Walking a Small Helical Binder Across a Basic Helix and a Glycine-Rich Loop

The target is a bacterial methylated-DNA–protein-cysteine methyltransferase, a repair enzyme that moves alkyl groups from damaged DNA onto one of its own cysteines. The binder is a minibinder of 65 residues. Both the structures and the outcomes described here were computed by models, not measured at the bench, so nothing below is an experimental result.

Target sequence: METTYIQTPLGITQITGDQTGITQISAWPKGTVCQEIPKNLEEAANQLREYFEGKRTNFTFKLNPKGTIFQEKVWKELLNIPFGKTISYLDLAKKLGDPKVIRAAASANGKNPLWIVVPCHRLIGTNGSLTGYAGGLWRKKWLLEHENPTNQQSLF

Starting binder sequence: SIRRRIRRRYRRILEAAYRYIKRRYPDDEFLDRLYEEIMDLIDDDDASNDEVLDGIQDFLFIYGN

The site poses two chemical problems side by side. One part is helical: target Arg103 and Lys111 offer positive charge, while Tyr89, Ile102 and Ala106 offer nonpolar surface. The other part is a loop running from Gly125 to Gly136, rich in glycine and small polar residues, where much of what a binder can grip is backbone.

The starting binder met this surface with a loop and two helices. Tyr25 and Asp28, in the loop before helix 2, lay near target Arg103. Helix 2 ran from Lys111 toward target Thr131 and Gly132, and helix 3 covered Ile102 and the loop around Asn127. Each step below changed the current lead, meaning the best design so far.

1. The first step made Leu34Val/Glu37Arg, both on helix 2. Leu34 rested against target Thr131; Glu37 touched Thr131 too and hydrogen-bonded to the backbone of Gly132. The pair ranked far worse, and the starting design remained the current lead. The model found no dependable placement for the variant, so there were no new contacts to read. Arg37 reversed a charge and Val34 was smaller than Leu, and either change may have hurt.

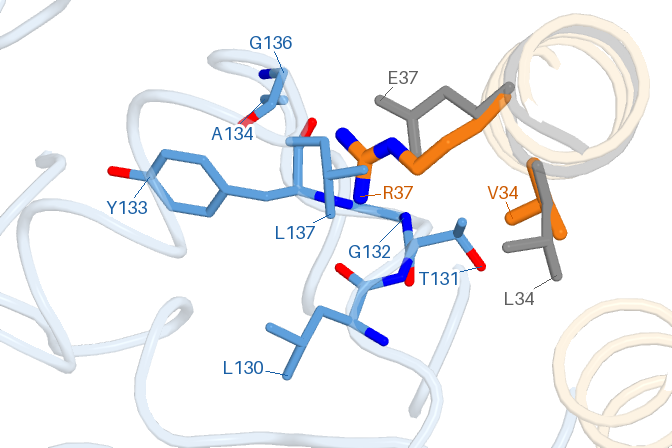
Leu34Val/Glu37Arg laid onto the earlier design's pose, with the old side chains in gray, the new ones in orange, and target residues including Thr131, Gly132 and Leu137 in blue. The close-ups each come from a single predicted structure, whose polar contacts are dashed; only those that persist from model to model count as bonds in the text.

2. Next came Glu37Gln/Phe61Leu. Glu37 had the contacts just described, while Phe61, on helix 3, lay against target Leu90, Ile102 and Thr126. Together the mutations were predicted to be strongly helpful, and this design became the current lead. Gln37 kept its contact with Thr131 and hydrogen-bonded to the backbone of both Gly132 and Tyr133. Leu61 touched only Thr126. Elsewhere, binder Arg33 gained a hydrogen bond to the backbone of Gly132, and Glu51 a salt bridge with target Lys141. A neutral amide probably suited this backbone-rich stretch, though the share owed to each mutation is unknown.

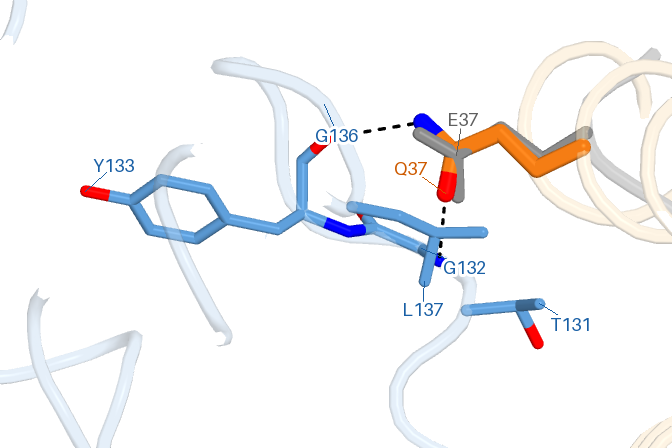
Glu37Gln beside target Thr131, Gly132, Tyr133 and Leu137.

3. This step combined Gln37His/Leu41Met/Tyr63Val. Gln37 held the loop backbone as above, Leu41 sat further along helix 2 against target Thr131 and Leu137, and Tyr63, on helix 3, lay against Arg103. The triple mutant was predicted to be severely harmful, so the current lead stood. Its modelled position was too uncertain to show what the new side chains did. Val63 lacked the aromatic ring that had faced Arg103, one plausible weakness among three changes.

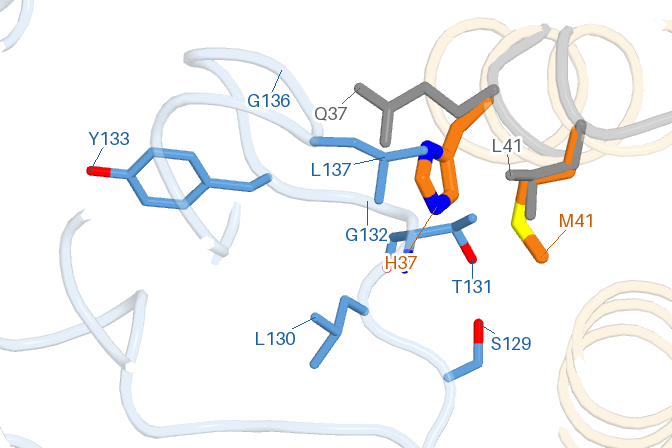
Gln37His/Leu41Met laid onto the earlier design's pose, near target Thr131, Gly132, Tyr133 and Leu137.

4. Three polar or charged positions changed in Glu29Gln/Asp54Thr/Asp58Leu. Glu29, at the start of helix 2, formed a salt bridge with target Lys111. On helix 3, Asp54 touched Asn127, and Asp58 hydrogen-bonded to Asn127 and to the backbone from Thr126 to Ser129. The prediction was of a greatly destabilized complex, and the current lead was kept. No trustworthy interface emerged. Leu58 could not replace the hydrogen bonds of the Asp58 side chain, which is a likely contributor.

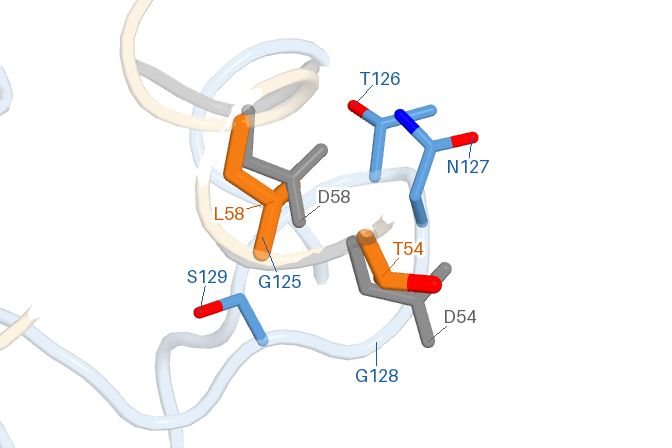
Asp54Thr/Asp58Leu laid onto the earlier design's pose, around target Gly125, Thr126, Asn127, Gly128 and Ser129.

5. Glu29Val/Leu61Asp altered one residue on each helix: Glu29, paired with target Lys111, and Leu61, resting on Thr126. This version ranked far worse and was dropped. Val29 only grazed Lys111, and Asp61 made faint contact with Ile102 and Thr126. Arg33 lost its hydrogen bond to the backbone of Gly132, and Asp58 its packing on Thr126. Val had no charge to offer the lysine, while Asp placed one beside nonpolar Ile102; both probably counted against the design.

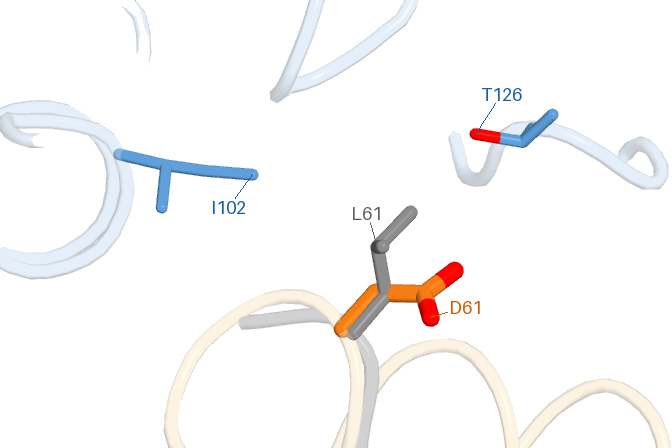
Leu61Asp facing target Ile102 and Thr126.

6. The mutations here were Arg33Glu/Gln37Leu/Leu61Phe. Arg33, on helix 2, hydrogen-bonded to the backbone of Gly110 and Gly132 and lay against Gly132 and Ala134; Gln37 and Leu61 had the roles already described. The set was predicted to destabilize the complex badly, leaving the current lead in place. The model could not commit to a binding arrangement. Leu37 could not make the side-chain hydrogen bonds of Gln37, a probable but not isolated cause.

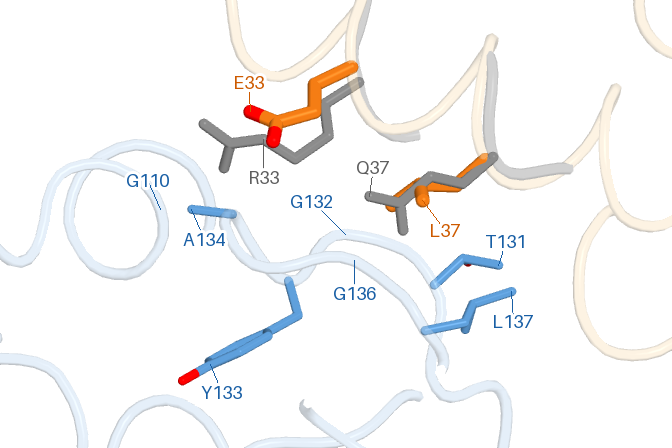
Arg33Glu/Gln37Leu laid onto the earlier design's pose, near target Gly110, Thr131, Gly132, Tyr133 and Ala134.

7. Arg33Met/Asp54Asn came next, replacing the arginine that reached the backbone of Gly110 and Gly132 and the aspartate that touched Asn127. The complex was predicted to be more stable, by a plain margin, and the pair was carried into the current lead. Met33 gave up the hydrogen bonds but lay against Gly132, Tyr133 and Ala134. Asn54 kept its contact with Asn127 and added a hydrogen bond to that residue's backbone. Gln37 gained contact with Leu137 and lost its packing on Gly132. Met's flexible, nonpolar chain plausibly suited Tyr133 and Ala134.

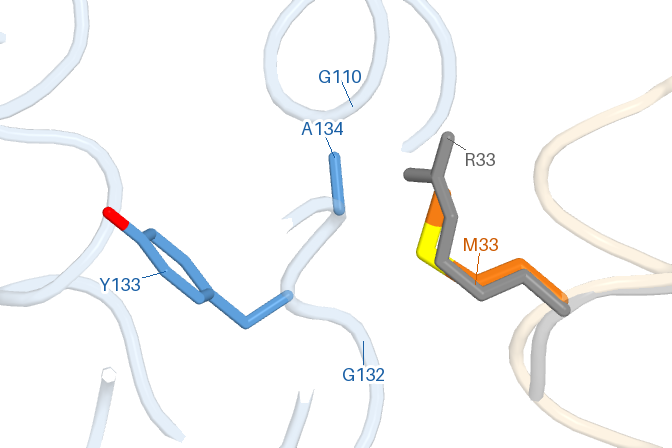
Arg33Met beside target Gly110, Gly132, Tyr133 and Ala134.

8. Two side chains were shortened in Glu29Asp/Gln37Ser. In the current lead Glu29 was only skimming Lys111, while Gln37 touched Thr131 and Leu137 and hydrogen-bonded to the backbone of Gly132 and Tyr133. The double mutant was predicted to be harmful and was set aside. Asp29 stayed at the margin of Lys111, and Ser37 scarcely met Thr131 and Gly132, with its predecessor's hydrogen bonds gone. New hydrogen bonds from Asp28 to Ser107 and from Asp58 to Ser129 did not make up the difference. Ser was probably too short to reach the loop.

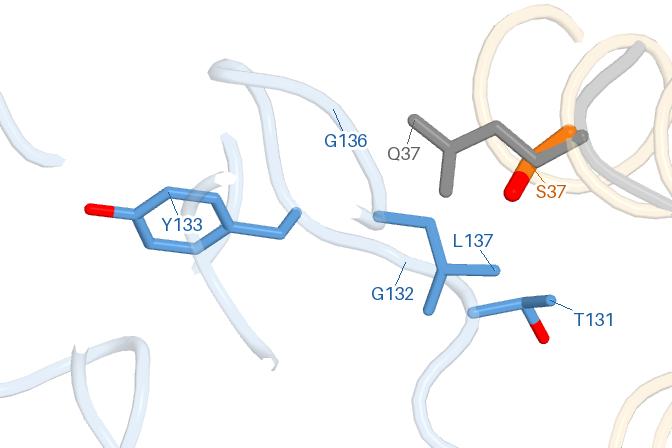
Gln37Ser beside target Thr131, Gly132, Tyr133 and Leu137.

9. With Glu29Gln/Phe30Val, the mutations fell on neighboring residues of helix 2. Glu29 lay at the edge of Lys111; Phe30 was buried among target Tyr89, Ala106, Ser107, Gly110 and Gly132. The result ranked worse than the current lead, which was retained. Gln29 was no closer to Lys111. Val30 touched Ser107, Gly110 and Lys111 but no longer reached Tyr89, Ala106 or Gly132, and Gln37 lost its contact with Thr131 and its hydrogen bond to the backbone of Gly132. The smaller, non-aromatic Val likely filled the site less well.

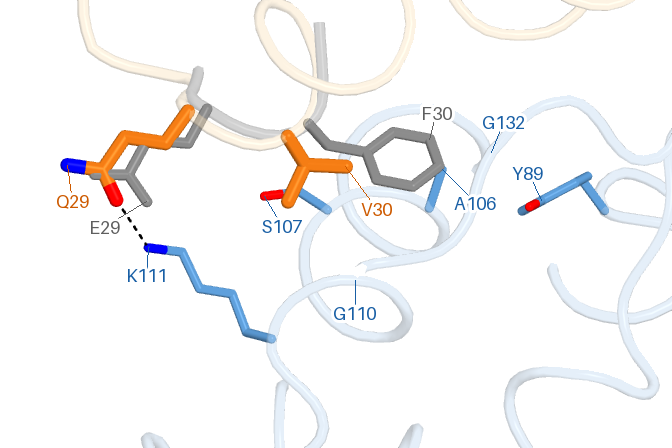
Glu29Gln/Phe30Val among target Tyr89, Ala106, Ser107, Gly110 and Lys111.

10. Asp28Asn/Phe30Tyr/Asn54Thr touched three regions at once: the salt bridge between Asp28 and target Arg103, the Phe30 pocket, and the hydrogen bond from Asn54 to the backbone of Asn127. The combination was predicted to be strongly harmful, and the current lead did not change. The model gave no believable docking from which to read contacts. Asn28 lacked the charge that had paired with Arg103, a reasonable suspect among the three.

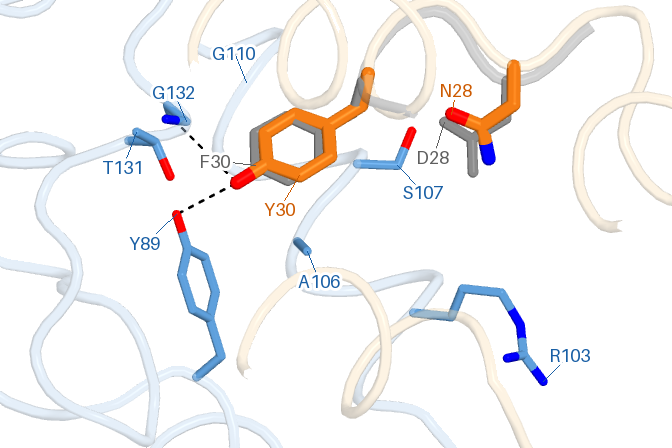
Asp28Asn/Phe30Tyr near target Tyr89, Arg103, Ala106, Ser107 and Gly110.

11. In Asn54Glu/Asp58Glu/Tyr63Glu, helix 3 received three glutamates. Asn54 and Asp58 were both engaged with the Asn127 loop, and Tyr63 lay against Arg103. This ranked far worse, so it was not kept. Where the new side chains would settle remained unresolved. Glu58 preserved the charge of Asp58 but was longer, which may have upset a close fit; the contacts cannot separate this from the other two changes.

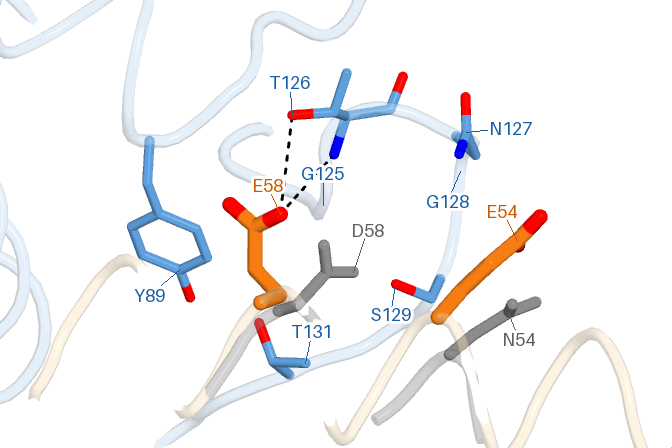
Asn54Glu/Asp58Glu around target Gly125, Thr126, Asn127, Gly128 and Ser129.

12. The trio Asp28Ser/Glu29Tyr/Leu34Thr replaced the partner of Arg103, the residue beside Lys111, and a leucine resting on Thr131 and Gly132. It was predicted to destabilize the complex greatly, and the current lead survived. Confidence in the modelled interface collapsed. Two acidic side chains had been removed from beside two basic target residues, a likely part of the loss.

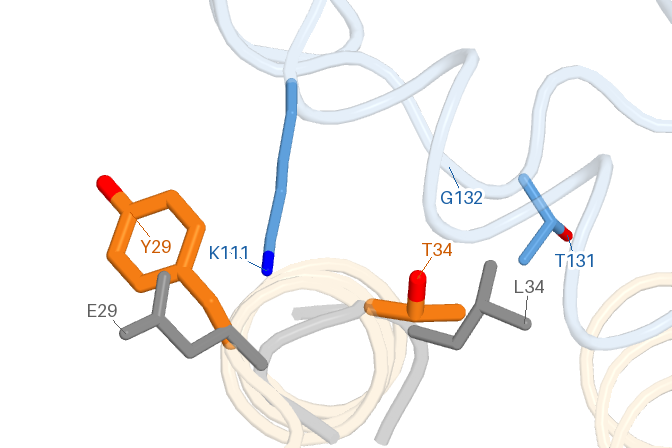
Glu29Tyr/Leu34Thr beside target Lys111, Thr131 and Gly132.

13. Ile38Asp/Ile62Phe tested two nonpolar positions. Ile38, on helix 2, rested on Thr131; Ile62, on helix 3, was set among target Tyr89, Ile102, Arg103 and Ala106. The outcome was a far worse predicted ranking, and the design was discarded. No secure pose was obtained. Asp38 brought charge to a nonpolar contact, while Phe62 was bulkier than Ile; either could be at fault.

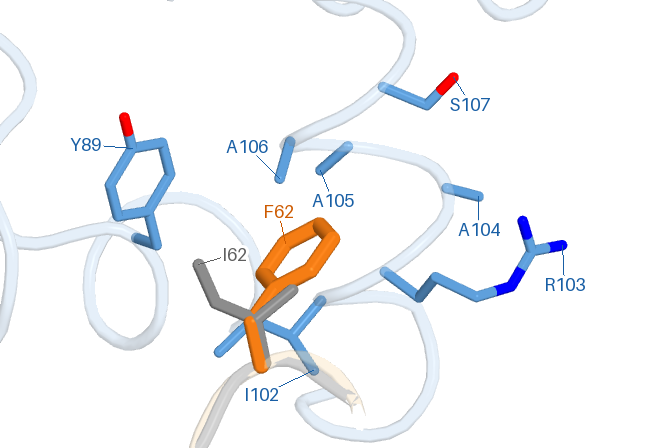
Ile62Phe laid onto the earlier design's pose, among target Tyr89, Ile102, Arg103 and Ala106.

14. Leu34Met/Gly55Ala/Tyr63Phe made three modest changes. Leu34 lay on Thr131 and Gly132, Gly55 of helix 3 just reached Ser129, and Tyr63 lay against Arg103. The trio was predicted to be helpful, ranking better by a plain margin, and became the current lead. Met34 and Phe63 kept their predecessors' contacts, and Ala55 lightly met Ser129 and Thr131. Asp28 gained a hydrogen bond to Ser107 and Asp58 one to Ser129, while Gln37 lost Leu137 and Asn54 lost its hydrogen bond. The contacts do not show which mutation mattered most.

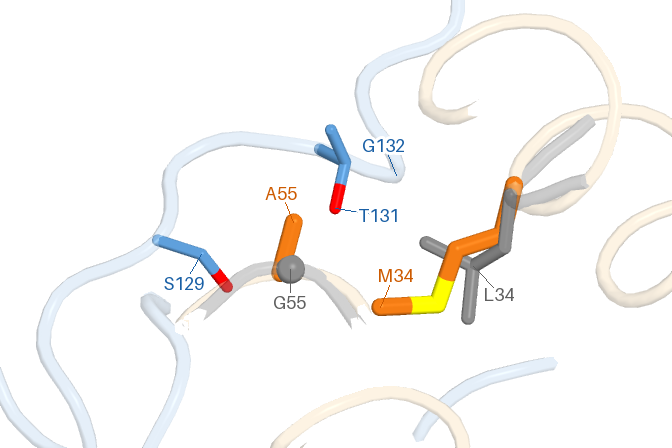
Leu34Met/Gly55Ala beside target Ser129, Thr131 and Gly132.

15. Phe30His/Gln37Glu/Asp58Pro struck the aromatic residue near Tyr89, the amide on the loop backbone, and the aspartate hydrogen-bonded around Asn127 and Ser129. The predicted effect was severely harmful, and the current lead held. The model offered no arrangement firm enough to interpret. Pro58 had no side-chain group to replace the hydrogen bonds of Asp58, which probably contributed.

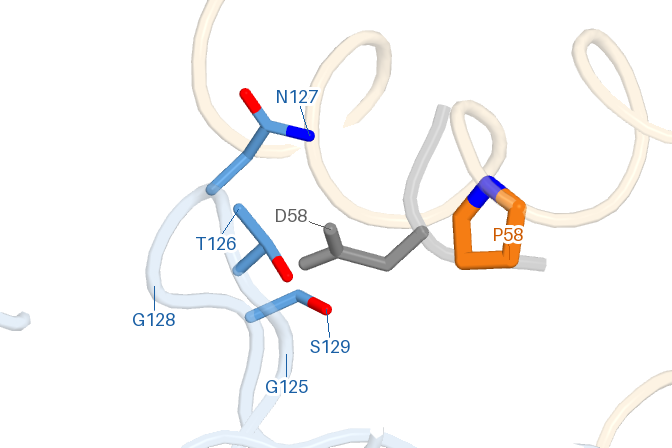
Asp58Pro laid onto the earlier design's pose, around target Gly125, Thr126, Asn127, Gly128 and Ser129.

16. Tyr25Glu/Met34Leu changed the loop residue lying against Arg103 and returned position 34 to its original leucine. The pair ranked far worse and was rejected. Glu25 still touched Arg103, but Leu34 kept only Gly132 and lost Thr131. Asp28 lost its hydrogen bond to Ser107, and Phe30 its contacts with Tyr89 and Gly132. Loss of the aromatic ring at position 25 may have mattered, but these contacts do not fully explain so large a drop.

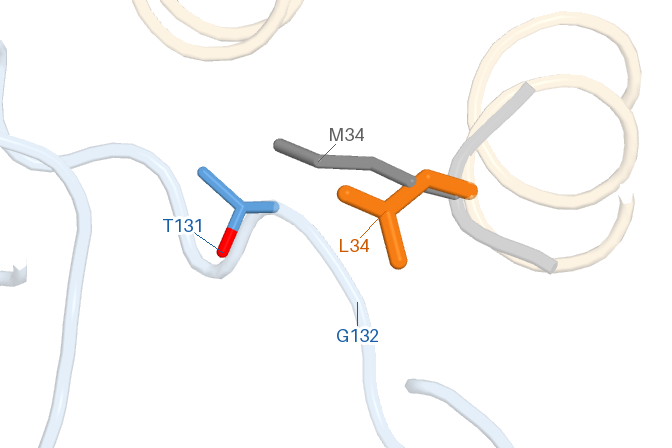
Met34Leu beside target Thr131 and Gly132.

The best design overall was therefore the one reached at step 14, predicted to rank far better than the start. It carried Arg33Met, Leu34Met, Glu37Gln, Asp54Asn, Gly55Ala, Phe61Leu and Tyr63Phe.

Final binder sequence: SIRRRIRRRYRRILEAAYRYIKRRYPDDEFLDMMYEQIMDLIDDDDASNDEVLNAIQDFLLIFGN

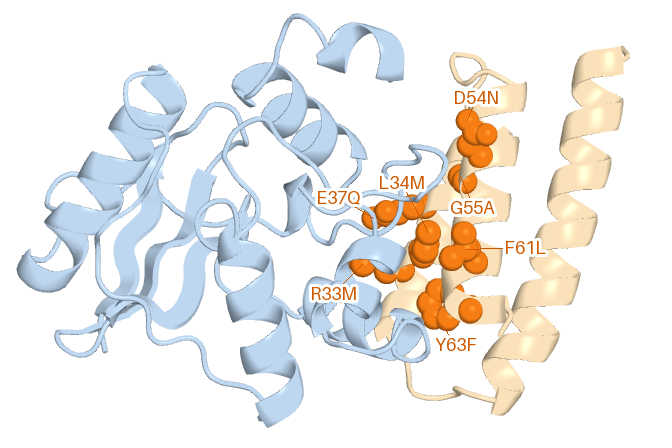
The whole final complex, with the target in pale blue, the binder in pale orange, and the side chains that differ from the start as orange spheres.

What did this target want from a binder? Every step combined mutations, so these lessons are what the predictions favored, not proven effects of single residues. Near the basic helix, they favored acidic side chains at binder positions 28 and 29, facing Arg103 and Lys111; every replacement there came in a losing combination. Aromatic residues were favored at 25 and 63 against Arg103, with Phe63 accepted in place of Tyr. Phe30 and Ile62 filled the nonpolar surface around Tyr89 and Ala106, and no substitute tried at either did well.

Along the glycine-rich loop, position 37 favored Gln, long enough to hydrogen-bond to the backbone of Gly132 and Tyr133; Ser, Leu, His and Arg all appeared in worse designs. Met did well at 33 and 34, beside Gly132. Asp58 looked central to holding the Asn127 loop, since Leu, Glu and Pro each accompanied a large loss. Asn was favored at 54 and Leu at 61, though both arrived with partners.

The predictions advise against removing acidic groups near Arg103 and Lys111, shrinking Phe30, putting charge at 38 or 61, and trading Asp58 even for its close relative Glu. Testing these mutations one at a time would show which lessons stand alone.